Reading a Minibinder Interface on a MarR-Family Regulator, One Mutation at a Time

The target is a winged helix-turn-helix transcriptional regulator of the MarR family, from Roseomonas. MarR-family proteins typically bind DNA and control gene expression.

Target sequence: MSVPTTAAQQGLGAALRKLHRTYIRRLQAQLAEHGLSVAQYLHLRALWEEAGLTQNEVSARLGIEKASSTAVLEALERDGLINRVRDARDRRNVRVYLSDAGENLRGTVMPFAQQVATQASHGLTEADLDAFFRTIDWMLSNLLAVEKDAEKGRLGPGTRSY

The binder is a 93-residue helical minibinder, and it is the first parent sequence.

Starting binder: NKLYVEYFLVMLSKVKYDYRQVSKVKKFSKKEEKYFKDFFKYFKKLYKKLKKANKEEREKVLDKFSDAIDYFYDLLEEGDEEAYYKMKRLAKQ

Predicted structure:
Amino acid sequence: MSVPTTAAQQGLGAALRKLHRTYIRRLQAQLAEHGLSVAQYLHLRALWEEAGLTQNEVSARLGIEKASSTAVLEALERDGLINRVRDARDRRNVRVYLSDAGENLRGTVMPFAQQVATQASHGLTEADLDAFFRTIDWMLSNLLAVEKDAEKGRLGPGTRSY
Amino acid sequence: NKLYVEYFLVMLSKVKYDYRQVSKVKKFSKKEEKYFKDFFKYFKKLYKKLKKANKEEREKVLDKFSDAIDYFYDLLEEGDEEAYYKMKRLAKQ
């Protein structure tokens, strides 16, 4: 049942959580200097990455409560940055699309957000960043594989071939 | 201060979402349930302070919020009951 944990593995979740939260707090401070909310930015970024998400998919992607996400989306719609459209195939779903203004805002806002990445990576080489992203990708692959295994644990040795 | 209130609310929304996800797969003891209830009371207190805060007070509230979130996740993910007492000490400052 228990697997020995190395000292390097201890605190991994806490470290990742603290890094992410510190990054977001820095991002809020950076965006605030330009009159922007990080809540609005996070919603816009999800939509810049994938158009036509349902409202439920947006809140799930961001890992926030639906009511909180809906409030932000309503504000963005009021500001003319998105349109919410009932899905023609399934009218129970509301899909969210960027307006032209919302699409054009990407070029204005992304440089402000990118400054946080520059600050966080200060003093790191390209090799450091390269290794970091490879490690992140590897960890993501491991965790996604665990999530896709619908049955309790895999049976037998060497089950990664599944 | 409106932008920072929005920040606070989105971060609290993430905390509530994660609490709900863990609650689906883990049964908390009565003691743990009380601890989490007291965390949410403290978050509500911080929210009220933030809405009234000037710039200097805002930074202090956000610092406490960040610390309380760390302690909350220490309890939620690691079962570290000392995190509750750290939150209580933080709340007395």

Two of its helices face the target. The first helix lays Leu3, Tyr4, Tyr7 and Val10 along a largely apolar strip of the target that includes Ile24, Ala32, Leu36 and Ala39, then runs on to the target loop at Gly63, Ile64 and Glu65. The third helix is acidic: Glu59, Asp63, Asp70, Asp74 and Glu77 form salt bridges with the target's Arg17, Arg21 and Arg25. In each round, mutations are tried on the parent sequence, which changes only when a variant is predicted to do better. Structures and outcomes here are computed, not measured: a structure prediction model's scoring of the interface decides each one.

The first round tries Arg20Asn, near the end of the binder's first helix. Predicted binding by the Arg20Asn variant resembles that of the parent sequence. Arg20 forms a salt bridge with the target's Glu65, while Asn20 has no charge and makes only slight contact there. That ion pair probably adds little to predicted binding. The parent sequence keeps Arg20.

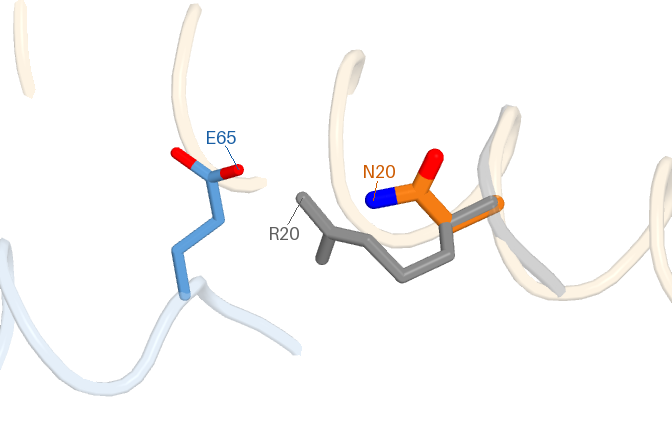
Arg20Asn on the binder, with the old side chain in gray, the new one in orange and the target's Glu65 in blue. In every panel, a dashed line is a polar contact in that particular model; only those that persist from model to model count as bonds in the text.

Next comes Leu3Asn, at the start of the first helix. The Leu3Asn variant looks like a worse binder than the parent sequence, by the model's reckoning. Leu3 packs against the target's Ala32, Gly35, Leu36 and Ser37. Asn3 keeps only Ala32, though its backbone gains a hydrogen bond to Gln28. Neighboring Tyr4 and Val10 lose contacts too. A polar side chain likely suits this apolar patch poorly. Leu3 stays.

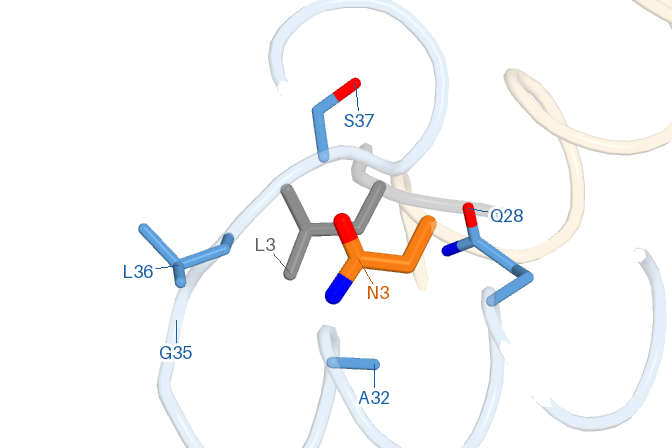
Leu3Asn on the binder, beside the target's Gln28, Ala32, Gly35, Leu36 and Ser37.

Tyr4Val is tried one position along. The interaction between the target and the Tyr4Val variant suffers badly in the prediction. Tyr4 packs on the target's Gln28 and Ala32. With Val4, the model finds no dependable placement for the binder, so there are no new contacts to compare. Valine is smaller and has no aromatic ring, which may leave too little surface here. Tyr4 stays.

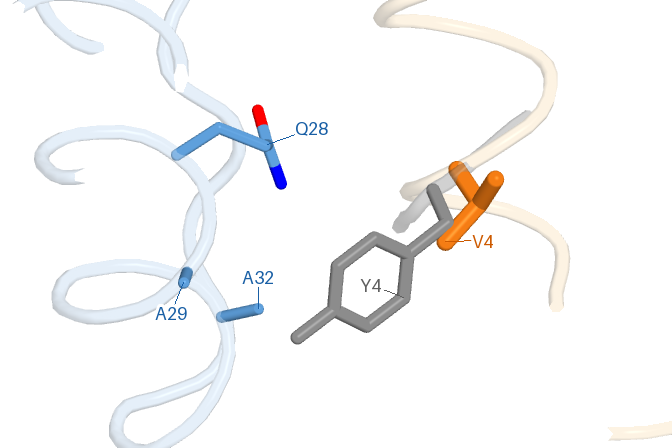
Tyr4Val on the binder, beside the target's Gln28, Ala29 and Ala32.

Now two mutations arrive together on the first helix: Leu3Gln and Tyr7Asn. Predicted status of the pair: affinity greatly diminished versus the parent sequence. Leu3 has the packing already described, and Tyr7 covers the target's Ile24, Arg25, Gln28 and Val38. The double variant again has no reliable modelled placement. Swapping two large, mostly apolar contacts for polar side chains plausibly weakens the interface, but the round cannot say how much each one matters. Both are dropped.

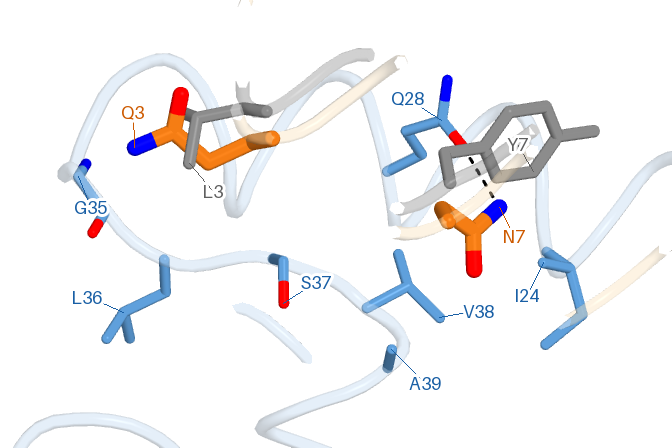
Leu3Gln and Tyr7Asn on the binder, beside the target's Ile24, Gln28, Gly35, Leu36, Ser37, Val38 and Ala39.

Ser13Ala removes a single hydroxyl group in the middle of the first helix. After Ser13Ala, the binder is predicted to hold on to the target far more loosely than the parent sequence does. Ser13 packs on the target's Ile64 and hydrogen-bonds to both the backbone of Glu65 and Ser68. Alanine cannot make side-chain hydrogen bonds, which is the likeliest reason, although the model gives no trustworthy pose to confirm it. Ser13 stays.

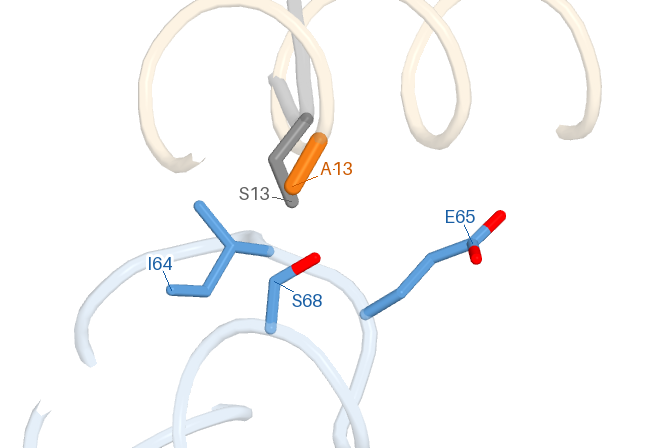
Ser13Ala on the binder, beside the target's Ile64, Glu65 and Ser68.

Val10Phe enlarges an apolar side chain on the same helix. When introduced into this binder, Val10Phe improves predicted binding to the target. Val10 packs on the target's Ala39 and Ile64; Phe10 keeps both and adds Leu42. The larger apolar side chain probably fills this pocket of the interface better. The parent sequence now carries Phe10.

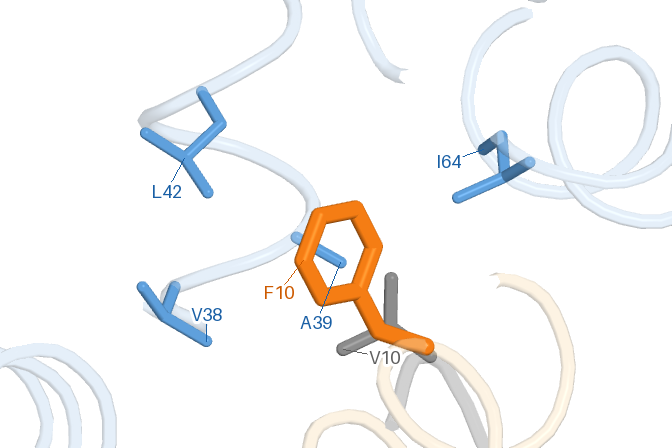
Val10Phe on the binder, beside the target's Val38, Ala39, Leu42 and Ile64.

Glu6Gln takes the charge off a first-helix side chain while keeping its length. Predicted binding by the Glu6Gln variant resembles that of the parent sequence. Glu6 packs on the target's Ser37 and hydrogen-bonds to it, and Gln6 does the same. The negative charge itself seems to matter little here. Glu6 stays.

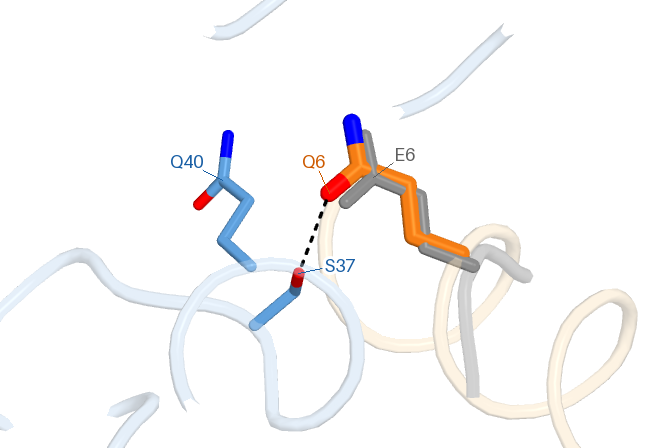
Glu6Gln on the binder, beside the target's Ser37 and Gln40.

Attention moves to the third helix, where Ser66Asp and Ile69Ser are made together. The double variant looks like a better binder than the parent sequence, according to the model. In the parent sequence, the backbone of Ser66 hydrogen-bonds to the target's Arg21, and Ile69 packs on that same arginine. Asp66 forms salt bridges with both Arg21 and Arg25, while Ser69 makes little contact. Leu62 of the binder also now packs on Arg25. A new negative charge between two arginines is a reasonable explanation, but the mutations are not tested apart. Both are carried forward.

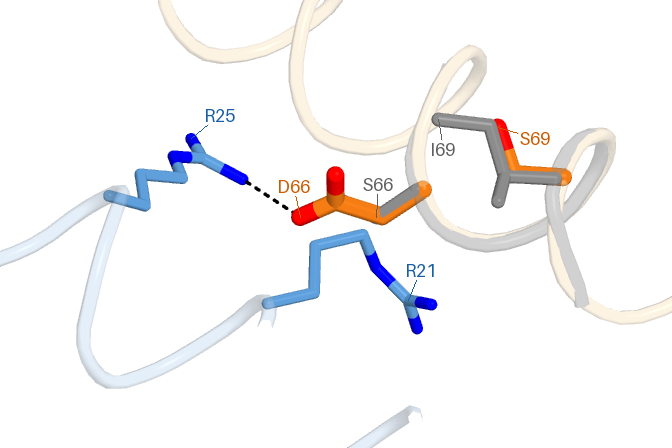
Ser66Asp and Ile69Ser on the binder, beside the target's Arg21 and Arg25.

Asp70Glu lengthens an acidic side chain one turn further along. The interaction between the target and the Asp70Glu variant is predicted to be unaffected. Asp70 forms a salt bridge with the target's Arg21; Glu70 reaches Arg17 as well, and Ser69 gains a hydrogen bond to Arg21. These extra contacts bring no predicted gain, perhaps because the charge is the same either way. Asp70 stays.

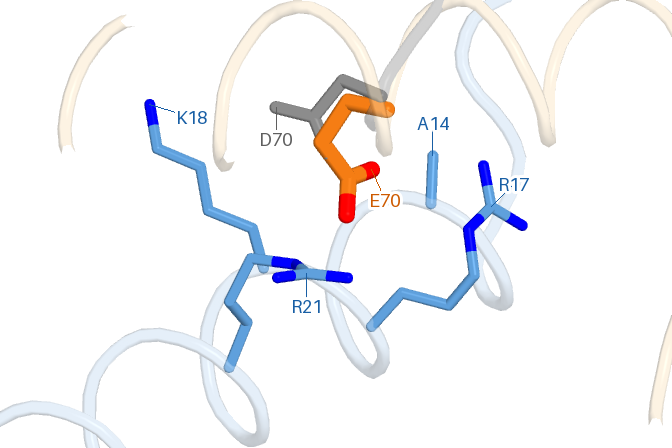
Asp70Glu on the binder, beside the target's Ala14, Arg17, Lys18 and Arg21.

Glu6Ile, on the first helix, is paired with Tyr73Ile, on the third. Predicted status of the pair: affinity greatly diminished versus the parent sequence. Ile6 loses the hydrogen bond to the target's Ser37 and makes only faint contact with Ser37 and Ala39. Ile73 still packs on Arg17, as Tyr73 does. The lost polar contact at position 6 is the clearer change, but the damage cannot be assigned to either mutation alone. Neither is kept.

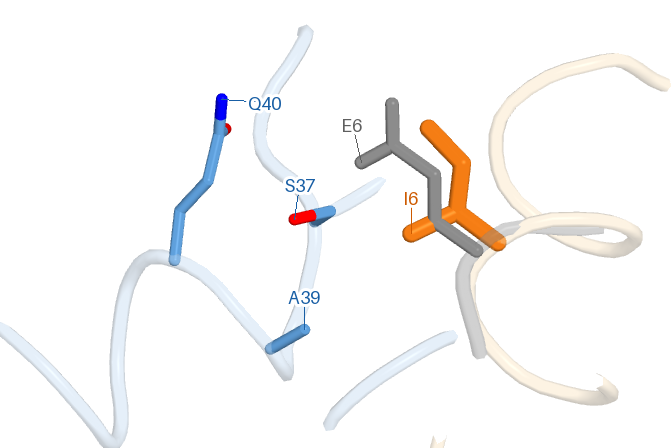
Glu6Ile on the binder, beside the target's Ser37, Ala39 and Gln40.

Tyr73Val tests the third-helix position by itself. After Tyr73Val, the binder is predicted to hold on to the target more loosely than the parent sequence does. Both side chains pack on the target's Arg17, so the listed contact does not explain the drop. Valine's smaller, non-aromatic surface may simply cover the arginine less well. Tyr73 stays.

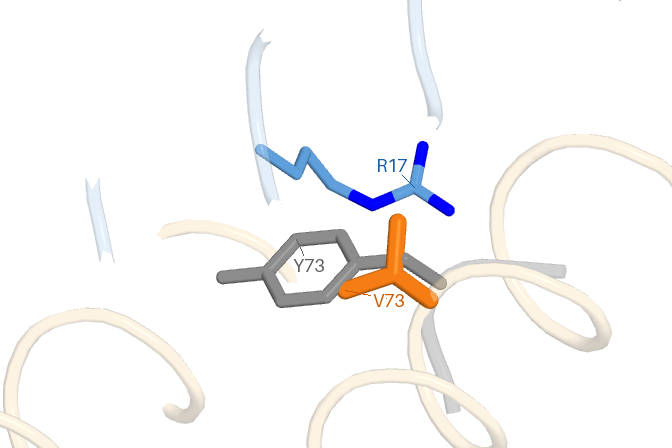
Tyr73Val on the binder, beside the target's Arg17.

Glu6Asn returns to the first helix with a polar but shorter side chain. When introduced into this binder, Glu6Asn impairs predicted binding to the target. The hydrogen bond to the target's Ser37 disappears and only a light touch remains, even as Met11 gains packing on Ile24. Since glutamine is tolerated here, reach probably matters as well as polarity. Glu6 stays.

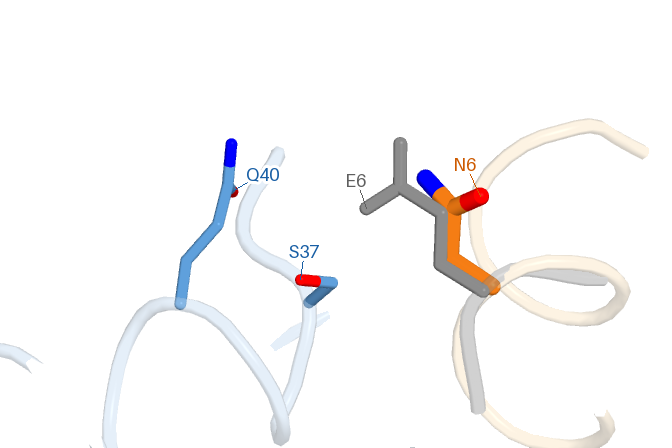
Glu6Asn on the binder, beside the target's Ser37 and Gln40.

Met11Gln, on the first helix, is combined with Asp66Ser, on the third. Predicted binding by this double variant trails that of the parent sequence by a wide margin. Met11 packs on the target's Arg21, whereas Gln11 only grazes Arg21 and Ile24. Ser66 gives up the salt bridges to Arg21 and Arg25. Losing a negative charge beside two arginines likely hurts, but Met11Gln may contribute too. Both are dropped.

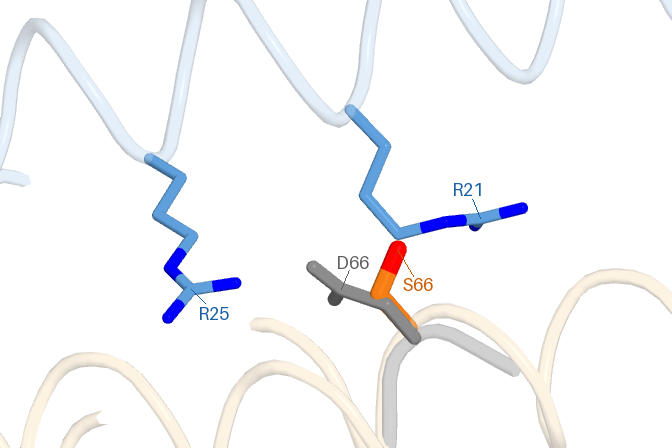
Asp66Ser on the binder, beside the target's Arg21 and Arg25.

Tyr4Trp puts a larger aromatic side chain at position 4. The Tyr4Trp variant looks like a better binder than the parent sequence in the model's estimate. Tyr4 packs on the target's Gln28 and Ala32; Trp4 packs on Arg25, Gln28 and Ala29. The backbone of Glu59 loses a hydrogen bond to Arg25. The broader aromatic surface may more than make up for that. The parent sequence now carries Trp4.

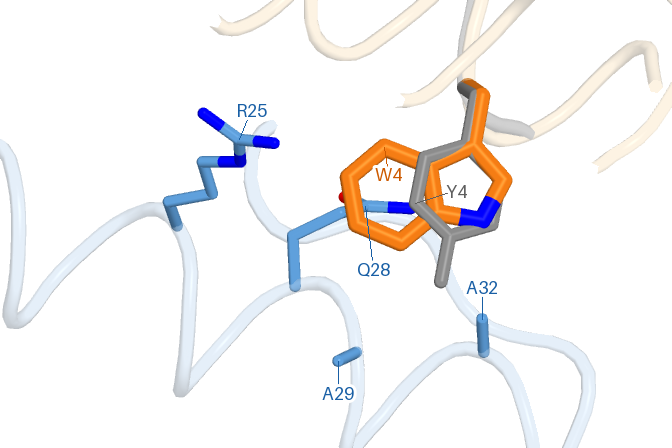
Tyr4Trp on the binder, beside the target's Arg25, Gln28, Ala29 and Ala32.

Phe10Leu swaps one large apolar side chain for another. The interaction between the target and the Phe10Leu variant is predicted to be unaffected. Leu10 keeps the packing on the target's Ala39 and Ile64 but loses Leu42, and a few contacts elsewhere drop out, including the salt bridge between Asp74 and Arg17. The contacts alone would suggest a loss, so they do not explain the result. Phe10 stays.

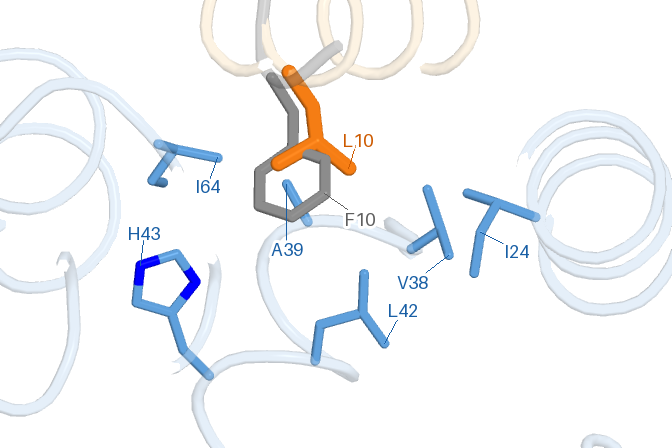
Phe10Leu on the binder, beside the target's Ile24, Val38, Ala39, Leu42, His43 and Ile64.

Leu3Phe, on the first helix, is joined by Glu77Arg, on the third. Predicted status of the pair: affinity diminished versus the parent sequence. Phe3 packs on the same four target residues as Leu3 but loses the backbone hydrogen bond to Gln28. Arg77 has no steady contact, where Glu77 forms a salt bridge with Arg17. Placing a positive charge near an arginine is unfavorable, though the round does not separate the two effects. Neither is kept.

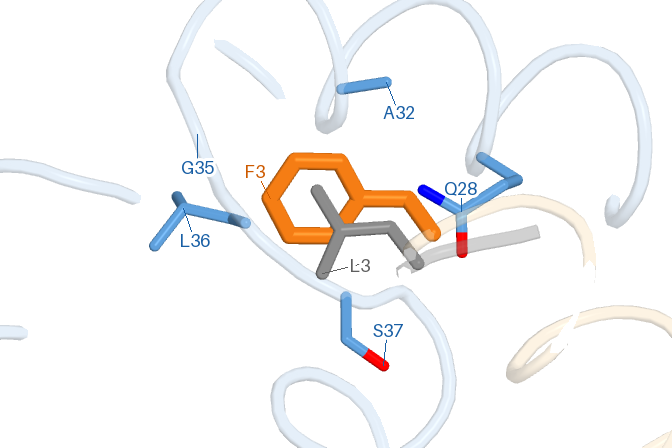
Leu3Phe on the binder, beside the target's Gln28, Ala32, Gly35, Leu36 and Ser37.

The best design overall is therefore the parent sequence with Tyr4Trp, Val10Phe, Ser66Asp and Ile69Ser, and it is predicted to bind far better than the starting binder.

Final binder: NKLWVEYFLFMLSKVKYDYRQVSKVKKFSKKEEKYFKDFFKYFKKLYKKLKKANKEEREKVLDKFDDASDYFYDLLEEGDEEAYYKMKRLAKQ

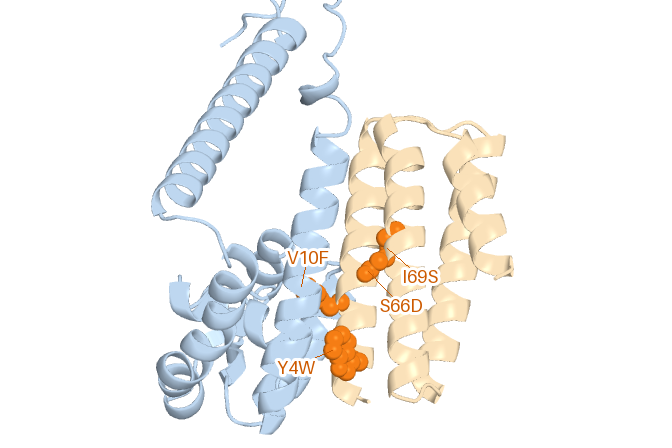
The whole complex, with the target in pale blue, the binder in pale orange and the side chains that differ from the starting binder as orange spheres.

For this target, the predictions favor a first helix that is apolar and aromatic where it meets the strip from Ile24 to Leu42. Position 4 wants a large aromatic side chain, with tryptophan ahead of tyrosine and valine very poor. Position 10 wants a large apolar one, either phenylalanine or leucine. Position 3 favors leucine over asparagine; glutamine and phenylalanine fared badly only in company with other mutations. Tyr7 is likewise untested alone, so keeping it is the cautious choice. Two polar contacts deserve protection: Ser13, at the loop around Glu65, and a side chain at position 6 long enough to hydrogen-bond to Ser37, whether glutamate or glutamine. Arg20 looks replaceable. The third helix should offer negative charge to Arg17, Arg21 and Arg25. Position 70 accepts aspartate or glutamate, and Asp66 is favored, though it was tested only alongside other mutations. Tyr73 is preferred over valine against Arg17. What to avoid is polar side chains on the apolar strip, small ones at position 4 and, more tentatively, positive charge facing the arginines.